Designing a minibinder against 6-carboxy-5,6,7,8-tetrahydropterin synthase

A phenylalanine on a strand marks this site on bacterial 6-carboxy-5,6,7,8-tetrahydropterin synthase. Beside it lie a helix rich in charged side chains and stretches of loop. Every structure and binding outcome described here is computed, not measured.

Target sequence: MFEAQVRVPLSFSHRLEGFGSESQKVHEHTWDVAVTLATAALDQRGASVDFVGLKKDLAELLEPYQGKFLNDCEAFHELQPTAERIAIWVAEKLEKTYPGLIRAVTVGTGEEWARFILEGS

Starting binder, 67 residues: SLEALARQVIARFPRREGESREEYLDRLYDQMKEALRAAGYFADPENENRAYNAYFRGMRLLRRMLA

A model of the two together, with the target as the first chain:
């Protein structure tokens, strides 16, 4: 089994209830959104994933949210936009394009991140 | 079971004339999520990871069933 990952930055603002007074204020982040695919197969060139295509698809998914206040976006209307919720949302959207291949989505920085892990079938 | 629920979703929502396989799957994915919600999978926030994993497994089952 091979795992392969692409990463695209997301710049946005949000506020989070229940995490203290500073988190309840609107504040900005630039977080990496990293999508991990898992496959057993390599092509004739020895590659498991089309990295260019995957990175392009992830960037296109995130583009409407760049610079946005995520709490007001329909995607996060009912559930506040934590790193975990962003990760789940990205996984849901990309599963339709990469059915059966999404292993995990990681959202955050190199120091602080959350990962949504899809259990094996 | 998830397999039983996926079968019920397919039975309730047959493919429309002129609908591509991918258009049909996309519609079934939405209905599968609604069926899981109706079955209480998303009722308890403490089980949200389990609920989303059930949904992803459901999407993959639907795709295999229509293969």
């Amino acid at each position: 089994m091979f795992e392969a990952q692409v990463r695209v930055p997301l710049s946005f603002s949000h506020r989070l209830e229940g995490f203290g007074s500073e988190s309840q204020k609107v504040h900005e982040h630039t977080w990496d959104v990293a999508v991990t695919l898992a496959t057993a197969a390599l092509d004739q060139r020895g590659a498991s994933v089309d990295f260019v295509g995957l990175k392009k698809d992830l960037a296109e998914l995130l583009e409407p949210y760049q610079g946005k206040f995520l709490n007001d976006c329909e995607a996060f209307h009912e559930l506040q936009p934590t790193a975990e919720r962003i990760a789940i949302w990205v996984a849901e959207k990309l599963e339709k394009t990469y059915p059966g291949l999404i292993r995990a989505v990681t959202v955050g920085t190199g120091e602080e991140w959350a990962r949504f892990i899809l259990e094996g079938s | 079971s998830l397999e039983a629920l996926a079968r019920q979703v397919i039975a309730r929502f047959p493919r429309r004339e002129g609908e591509s396989r991918e258009e049909y799957l996309d519609r079934l994915y939405d209905q599968m999520k609604e069926a899981l919600r109706a079955a209480g999978y998303f009722a308890d926030p403490e089980n949200e990871n389990r609920a989303y994993n059930a949904y992803f497994r459901g999407m993959r089952l639907l795709r295999r069933m229509l293969a």

The binder lays its third helix across that phenylalanine, the target's Phe116, while its second helix meets the target's Glu92 and Lys96. Each step swaps binder residues in the incumbent, the best design so far, and compares the result with it.

Step 1. Does D26E+K33Y+F56M strengthen binding? On the binder's second helix, Asp26 and Lys33 form salt bridges with target Lys96 and Glu92. On the third, Phe56 nestles among target Ala91, Glu92, Glu95, Phe116 and Leu118. Prediction: no, binding gets weaker, and no reliable pose emerges. Losing a charge pair and an aromatic ring together may be the cause, but the swaps cannot be judged separately.

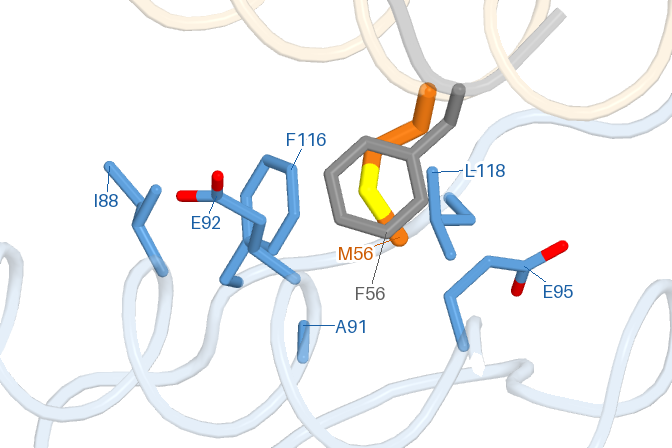
F56M near target Ala91, Phe116 and Leu118, with the old side chain gray, the new one orange and target residues blue. Only one of the repeated predictions is pictured each time, with dashes for its possible hydrogen bonds; the discussion ignores those that don't recur across predictions.

Step 2. Would N53H+F56Q+R60K leave binding unaffected? Besides Phe56, this changes Asn53, which touches target Leu118 and hydrogen-bonds to the Glu119 backbone. It also changes Arg60, which pairs with target Glu95, rests against Gly100 and bonds to the Ile102 backbone. Prediction: no, binding drops sharply, with no dependable placement. Glutamine brings a polar group to a greasy patch, and lysine may be unable to bridge arginine's partners.

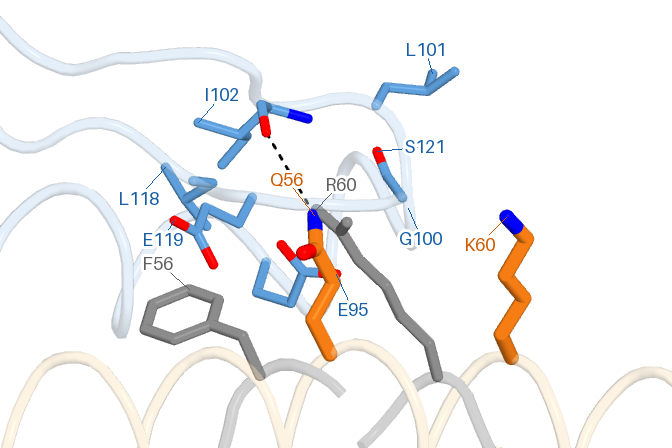
F56Q+R60K near target Glu95, Gly100, Ile102 and Leu118.

Step 3. Is the R63Y variant a poorer binder than the incumbent? Arg63, late in the third helix, leans on Pro99 in a target loop. Prediction: no, it is a better binder. Tyr63 touches the same proline, and aromatic faces often stack well on proline rings, which may explain the gain. R63Y is carried forward.

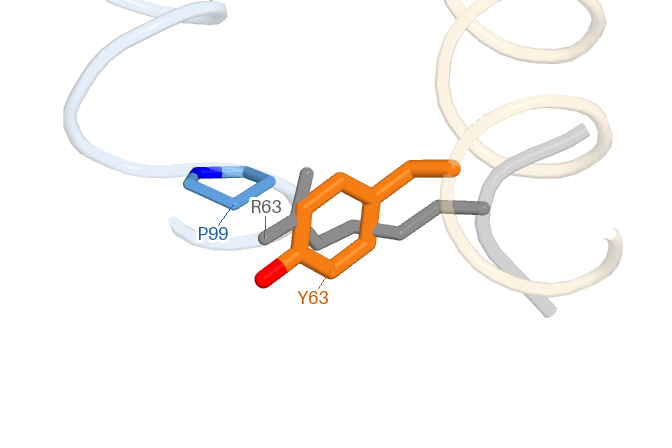
R63Y beside target Pro99.

Step 4. Does Y29I strengthen binding? Tyr29, on the second helix, lies against target Lys96. Prediction: no, binding gets weaker. Ile29 makes no lasting contact with the target, probably because its short, branched side chain cannot reach the lysine as the ring does.

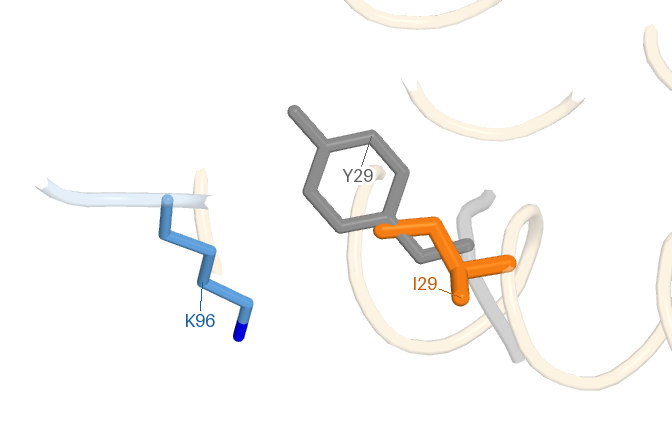
Y29I beside target Lys96.

Step 5. Would Y55K+F56K+R60Y leave binding unaffected? Tyr55 touches and hydrogen-bonds to target Glu92, Phe56 covers the nonpolar patch, and Arg60 pairs with target Glu95. Prediction: no, binding falls steeply, and the pose becomes uncertain. Lysines might seem suited to the nearby glutamates, but they probably cannot make up for two lost rings and the arginine.

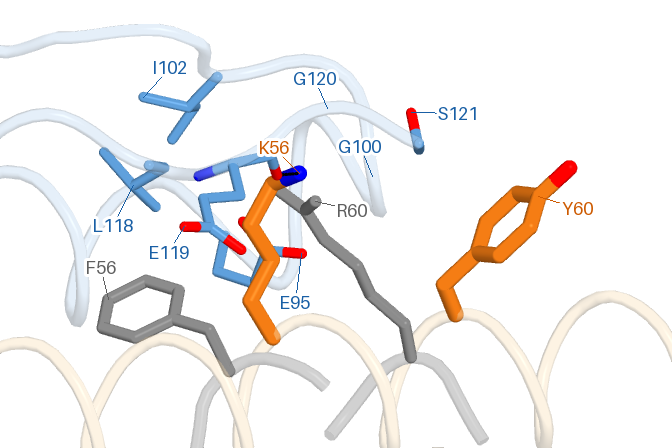
F56K+R60Y near target Glu95, Ile102 and Leu118.

Step 6. Is the E23A variant a poorer binder? Glu23 sits on the second helix without a steady target partner. Prediction: no, it is an equivalent binder, so the incumbent stays. Ala23 also makes no regular contact, which fits a position outside the interface.

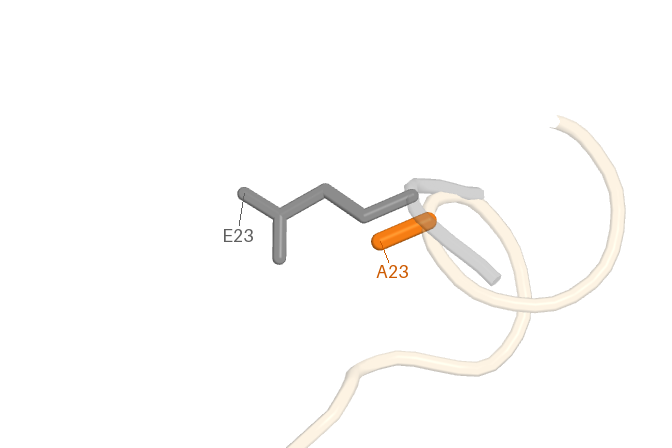
E23A, with no target residue near enough to draw.

Step 7. Does K33R+F56R+R60F strengthen binding? Lys33 and Arg60 pair with target Glu92 and Glu95, and Phe56 rests against both glutamates and the nonpolar patch. Prediction: no, binding gets much weaker, with no convincing pose. Trading the ring and the charge between positions 56 and 60 likely mismatches both, since phenylalanine cannot supply arginine's salt bridge or hydrogen bond.

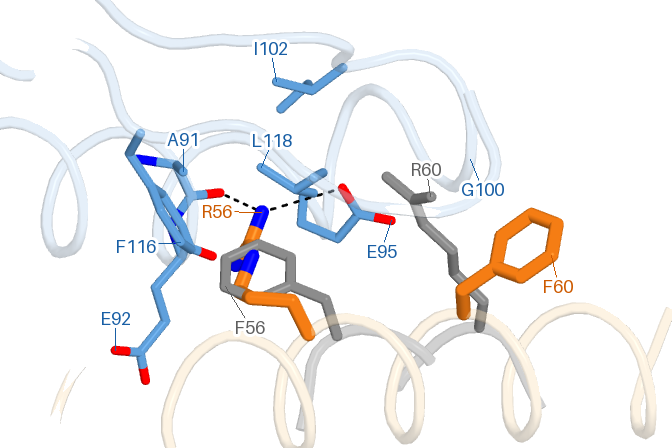
F56R+R60F near target Glu92, Glu95, Phe116 and Leu118.

Step 8. Would D26E+Y52W+F56Y leave binding unaffected? Asp26 pairs with target Lys96, Tyr52 lies on target Ile88 and Phe116, and Phe56 sits next to it on Phe116. Prediction: no, binding drops greatly, and the binder finds no clear position. Each swap keeps its chemical family but adds bulk, so crowding is a plausible cause.

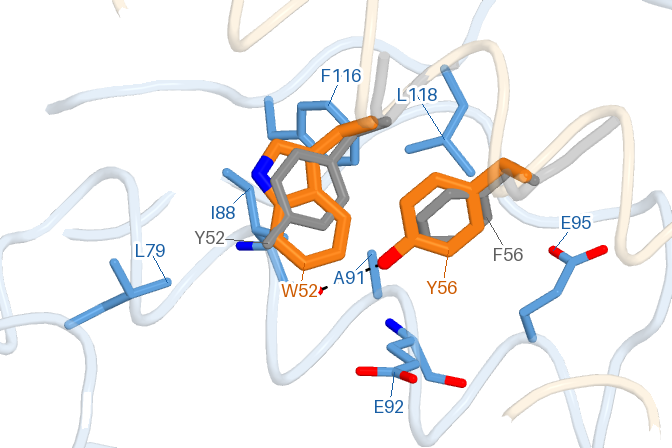
Y52W+F56Y near target Ile88, Phe116 and Leu118.

Step 9. Is the F56W variant a poorer binder? Only Phe56 changes, where it fits between the target's helix and its Phe116 and Leu118. Prediction: yes, a far poorer binder, lacking a trustworthy pose. This swap acts alone, so aromatic character is not enough here. Tryptophan's double ring is probably too large for the space.

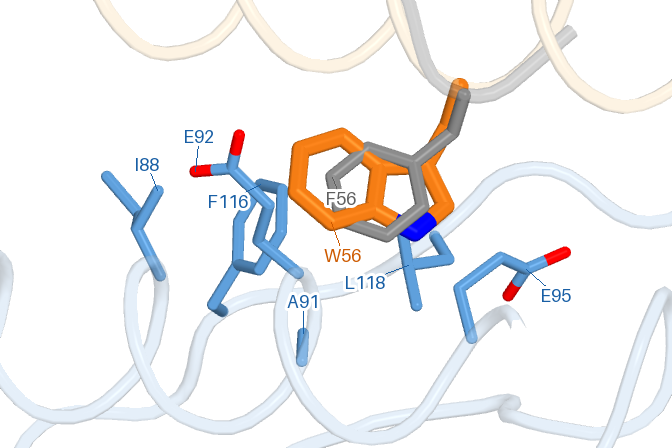
F56W among target Ala91, Glu92, Glu95, Phe116 and Leu118.

Step 10. Does K33G+E48L+R60A strengthen binding? Lys33, Glu48 and Arg60 form salt bridges with target Glu92, Arg85 and Glu95, respectively. Prediction: no, binding gets far weaker, and no settled pose is found. Keeping Phe56 does not save this variant, which suggests that the charged contacts matter as a group. Glycine may also loosen the second helix.

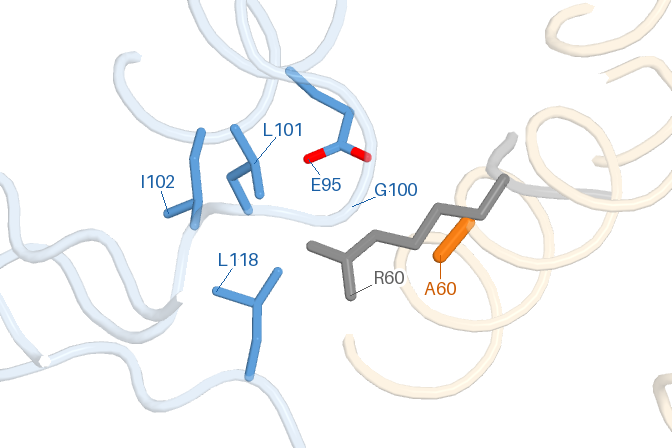
R60A near target Glu95, Gly100 and Ile102.

Step 11. Would D26P+F56I+R60H leave binding unaffected? Asp26 and Arg60 pair with target Lys96 and Glu95, while Phe56 covers target Phe116 and Leu118. Prediction: no, binding drops heavily, leaving the pose in doubt. Proline tends to disrupt helices, isoleucine differs from a flat ring in shape, and histidine lacks arginine's reach. Any of these could contribute.

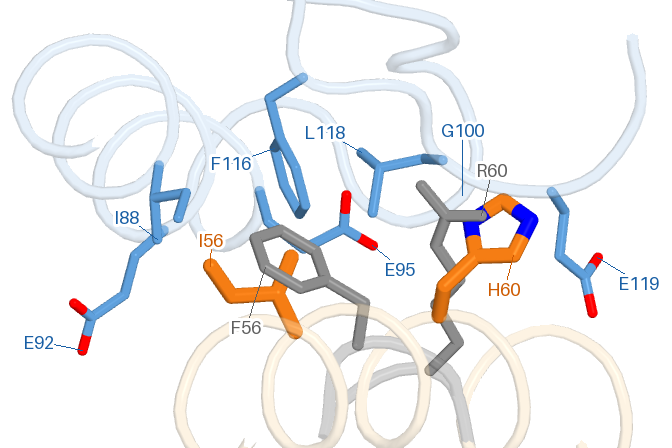
F56I+R60H near target Glu95, Gly100, Phe116 and Leu118.

Step 12. Is the N53D+F56D+R60Y variant a poorer binder? In the incumbent, Asn53 bonds to the backbone of target Ile117 and Glu119, Phe56 fills the nonpolar patch, and Arg60 pairs with target Glu95. Prediction: yes, a much poorer binder, without a credible pose. Adding two acids and removing a positive charge near the target's glutamates probably causes repulsion.

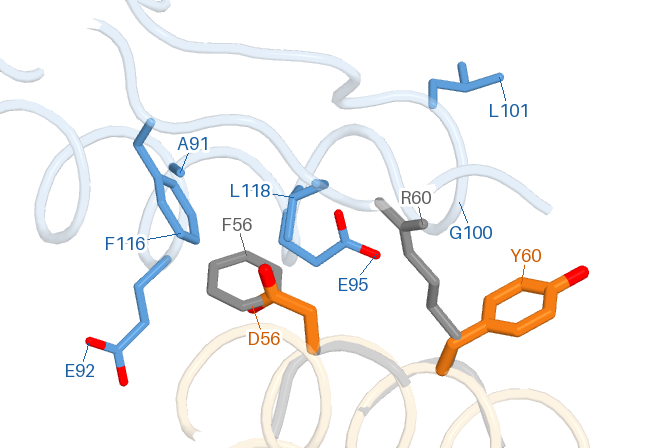
F56D+R60Y laid onto the incumbent's pose, near target Glu92, Glu95 and Phe116.

Step 13. Does F13H strengthen binding? Phe13 lies in a binder loop and has no consistent target contact. Prediction: no, binding stays about the same, and the swap is not kept. His13 does not engage the target either.

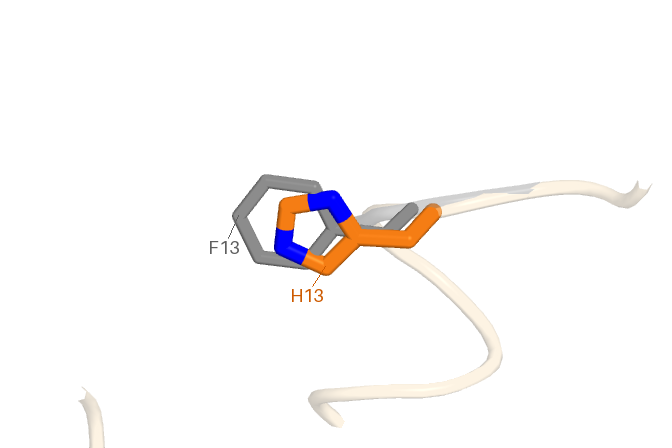
F13H, with no target residue within drawing range.

Step 14. Would E48A+N53H+F56M leave binding unaffected? Glu48 pairs with target Arg85, Asn53 bonds to the backbone of target Ile117 and Glu119, and Phe56 occupies the nonpolar patch. Prediction: yes, essentially unaffected, so the incumbent stays. Met56 keeps the ring's partners, His53 touches target Phe116 and bonds to the Ile117 backbone, and Ala48 only grazes target Leu79. Binder Arg37 gains a salt bridge to target Glu78, and Arg60 a bond to the Glu119 backbone. Meanwhile Tyr52 leaves Phe116, and Tyr55 loses its bond to Glu92. The gains may offset the losses. Since Met56 and His53 are tolerated here, the drops in steps 1 and 2 likely depend on the accompanying swaps.

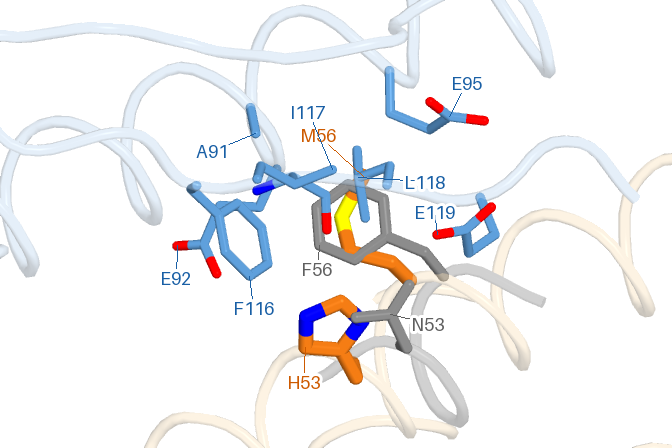
N53H+F56M near target Phe116, Ile117, Leu118 and Glu119.

Step 15. Is the A39E variant a poorer binder? Ala39, on the second helix, has no regular target partner. Prediction: no, it is an equivalent binder, and the incumbent stays. Glu39 finds no steady partner either, so its charge seems to matter little.

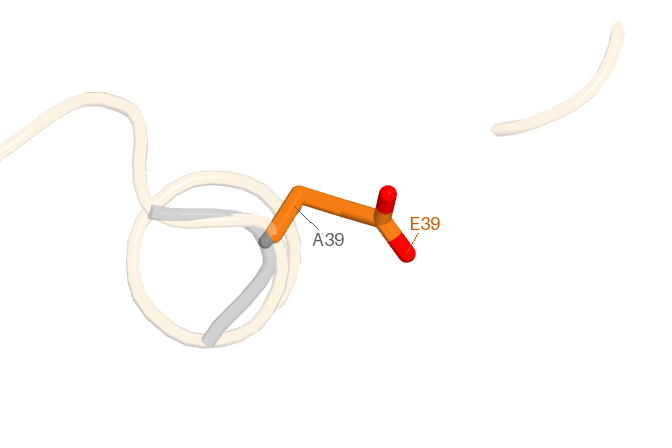
A39E, with no target residue close enough to show.

Step 16. Does A39E+N53Q+M65L strengthen binding? Ala39 and the third helix's Met65 make no steady target contact, while Asn53 touches target Leu118 and bonds to the Ile117 and Glu119 backbone. Prediction: yes, it strengthens binding greatly, and all three swaps are carried forward. Gln53 keeps the same partners, Glu39 and Leu65 stay off the interface, and binder Met59 now touches target Lys96 as well as Glu95. These contacts hardly explain so large a gain. Glutamine may reach the backbone more comfortably, and leucine may steady the helix. A39E alone makes little difference, but neither other swap is tested by itself.

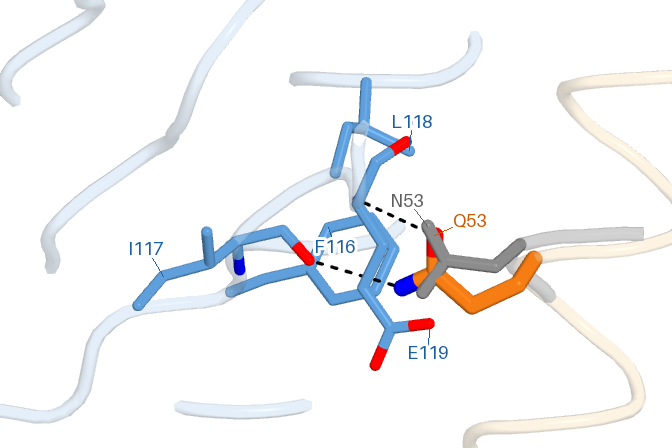
N53Q beside target Phe116, Ile117, Leu118 and Glu119.

The best design overall carries A39E+N53Q+R63Y+M65L. It is predicted to bind far better than the start, with a confidently modelled interface.

Final sequence: SLEALARQVIARFPRREGESREEYLDRLYDQMKEALRAEGYFADPENENRAYQAYFRGMRLLYRLLA

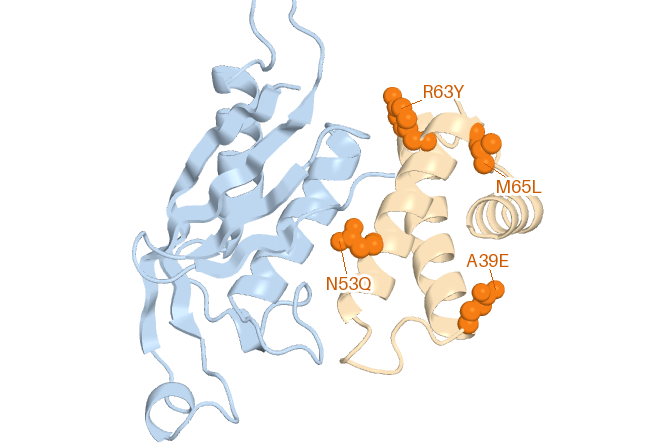
The whole final complex, with the target pale blue, the binder pale orange and side chains that differ from the start as orange spheres.

For this target, the predictions favor a helix that puts a well-fitted nonpolar side chain against its Ala91, Phe116 and Leu118. Phenylalanine at binder position 56 serves, and methionine is tolerated in one combination. Tyrosines surround it: Tyr52 on target Ile88 and Phe116, Tyr55 at Glu92, Tyr29 on Lys96 and Tyr63 on Pro99. Single swaps support the rings at 29 and 63.

The favored design also answers the target's polar groups. Binder Arg60 links target Glu95 to the Ile102 backbone, and every variant lacking it fares far worse in the models, though always alongside other swaps. Gln53 offers a neutral amide to the target's Ile117 and Glu119 backbone, and Asn49 also bonds to Glu119. Binder Asp26, Lys33 and Glu48 pair with target Lys96, Glu92 and Arg85, though the last pair can be lost in a rearranged interface.

The predictions argue against tryptophan at 56 and isoleucine at 29. With less certainty, they also disfavor polar or charged side chains at 56, replacing Arg60, and removing several salt bridges at once.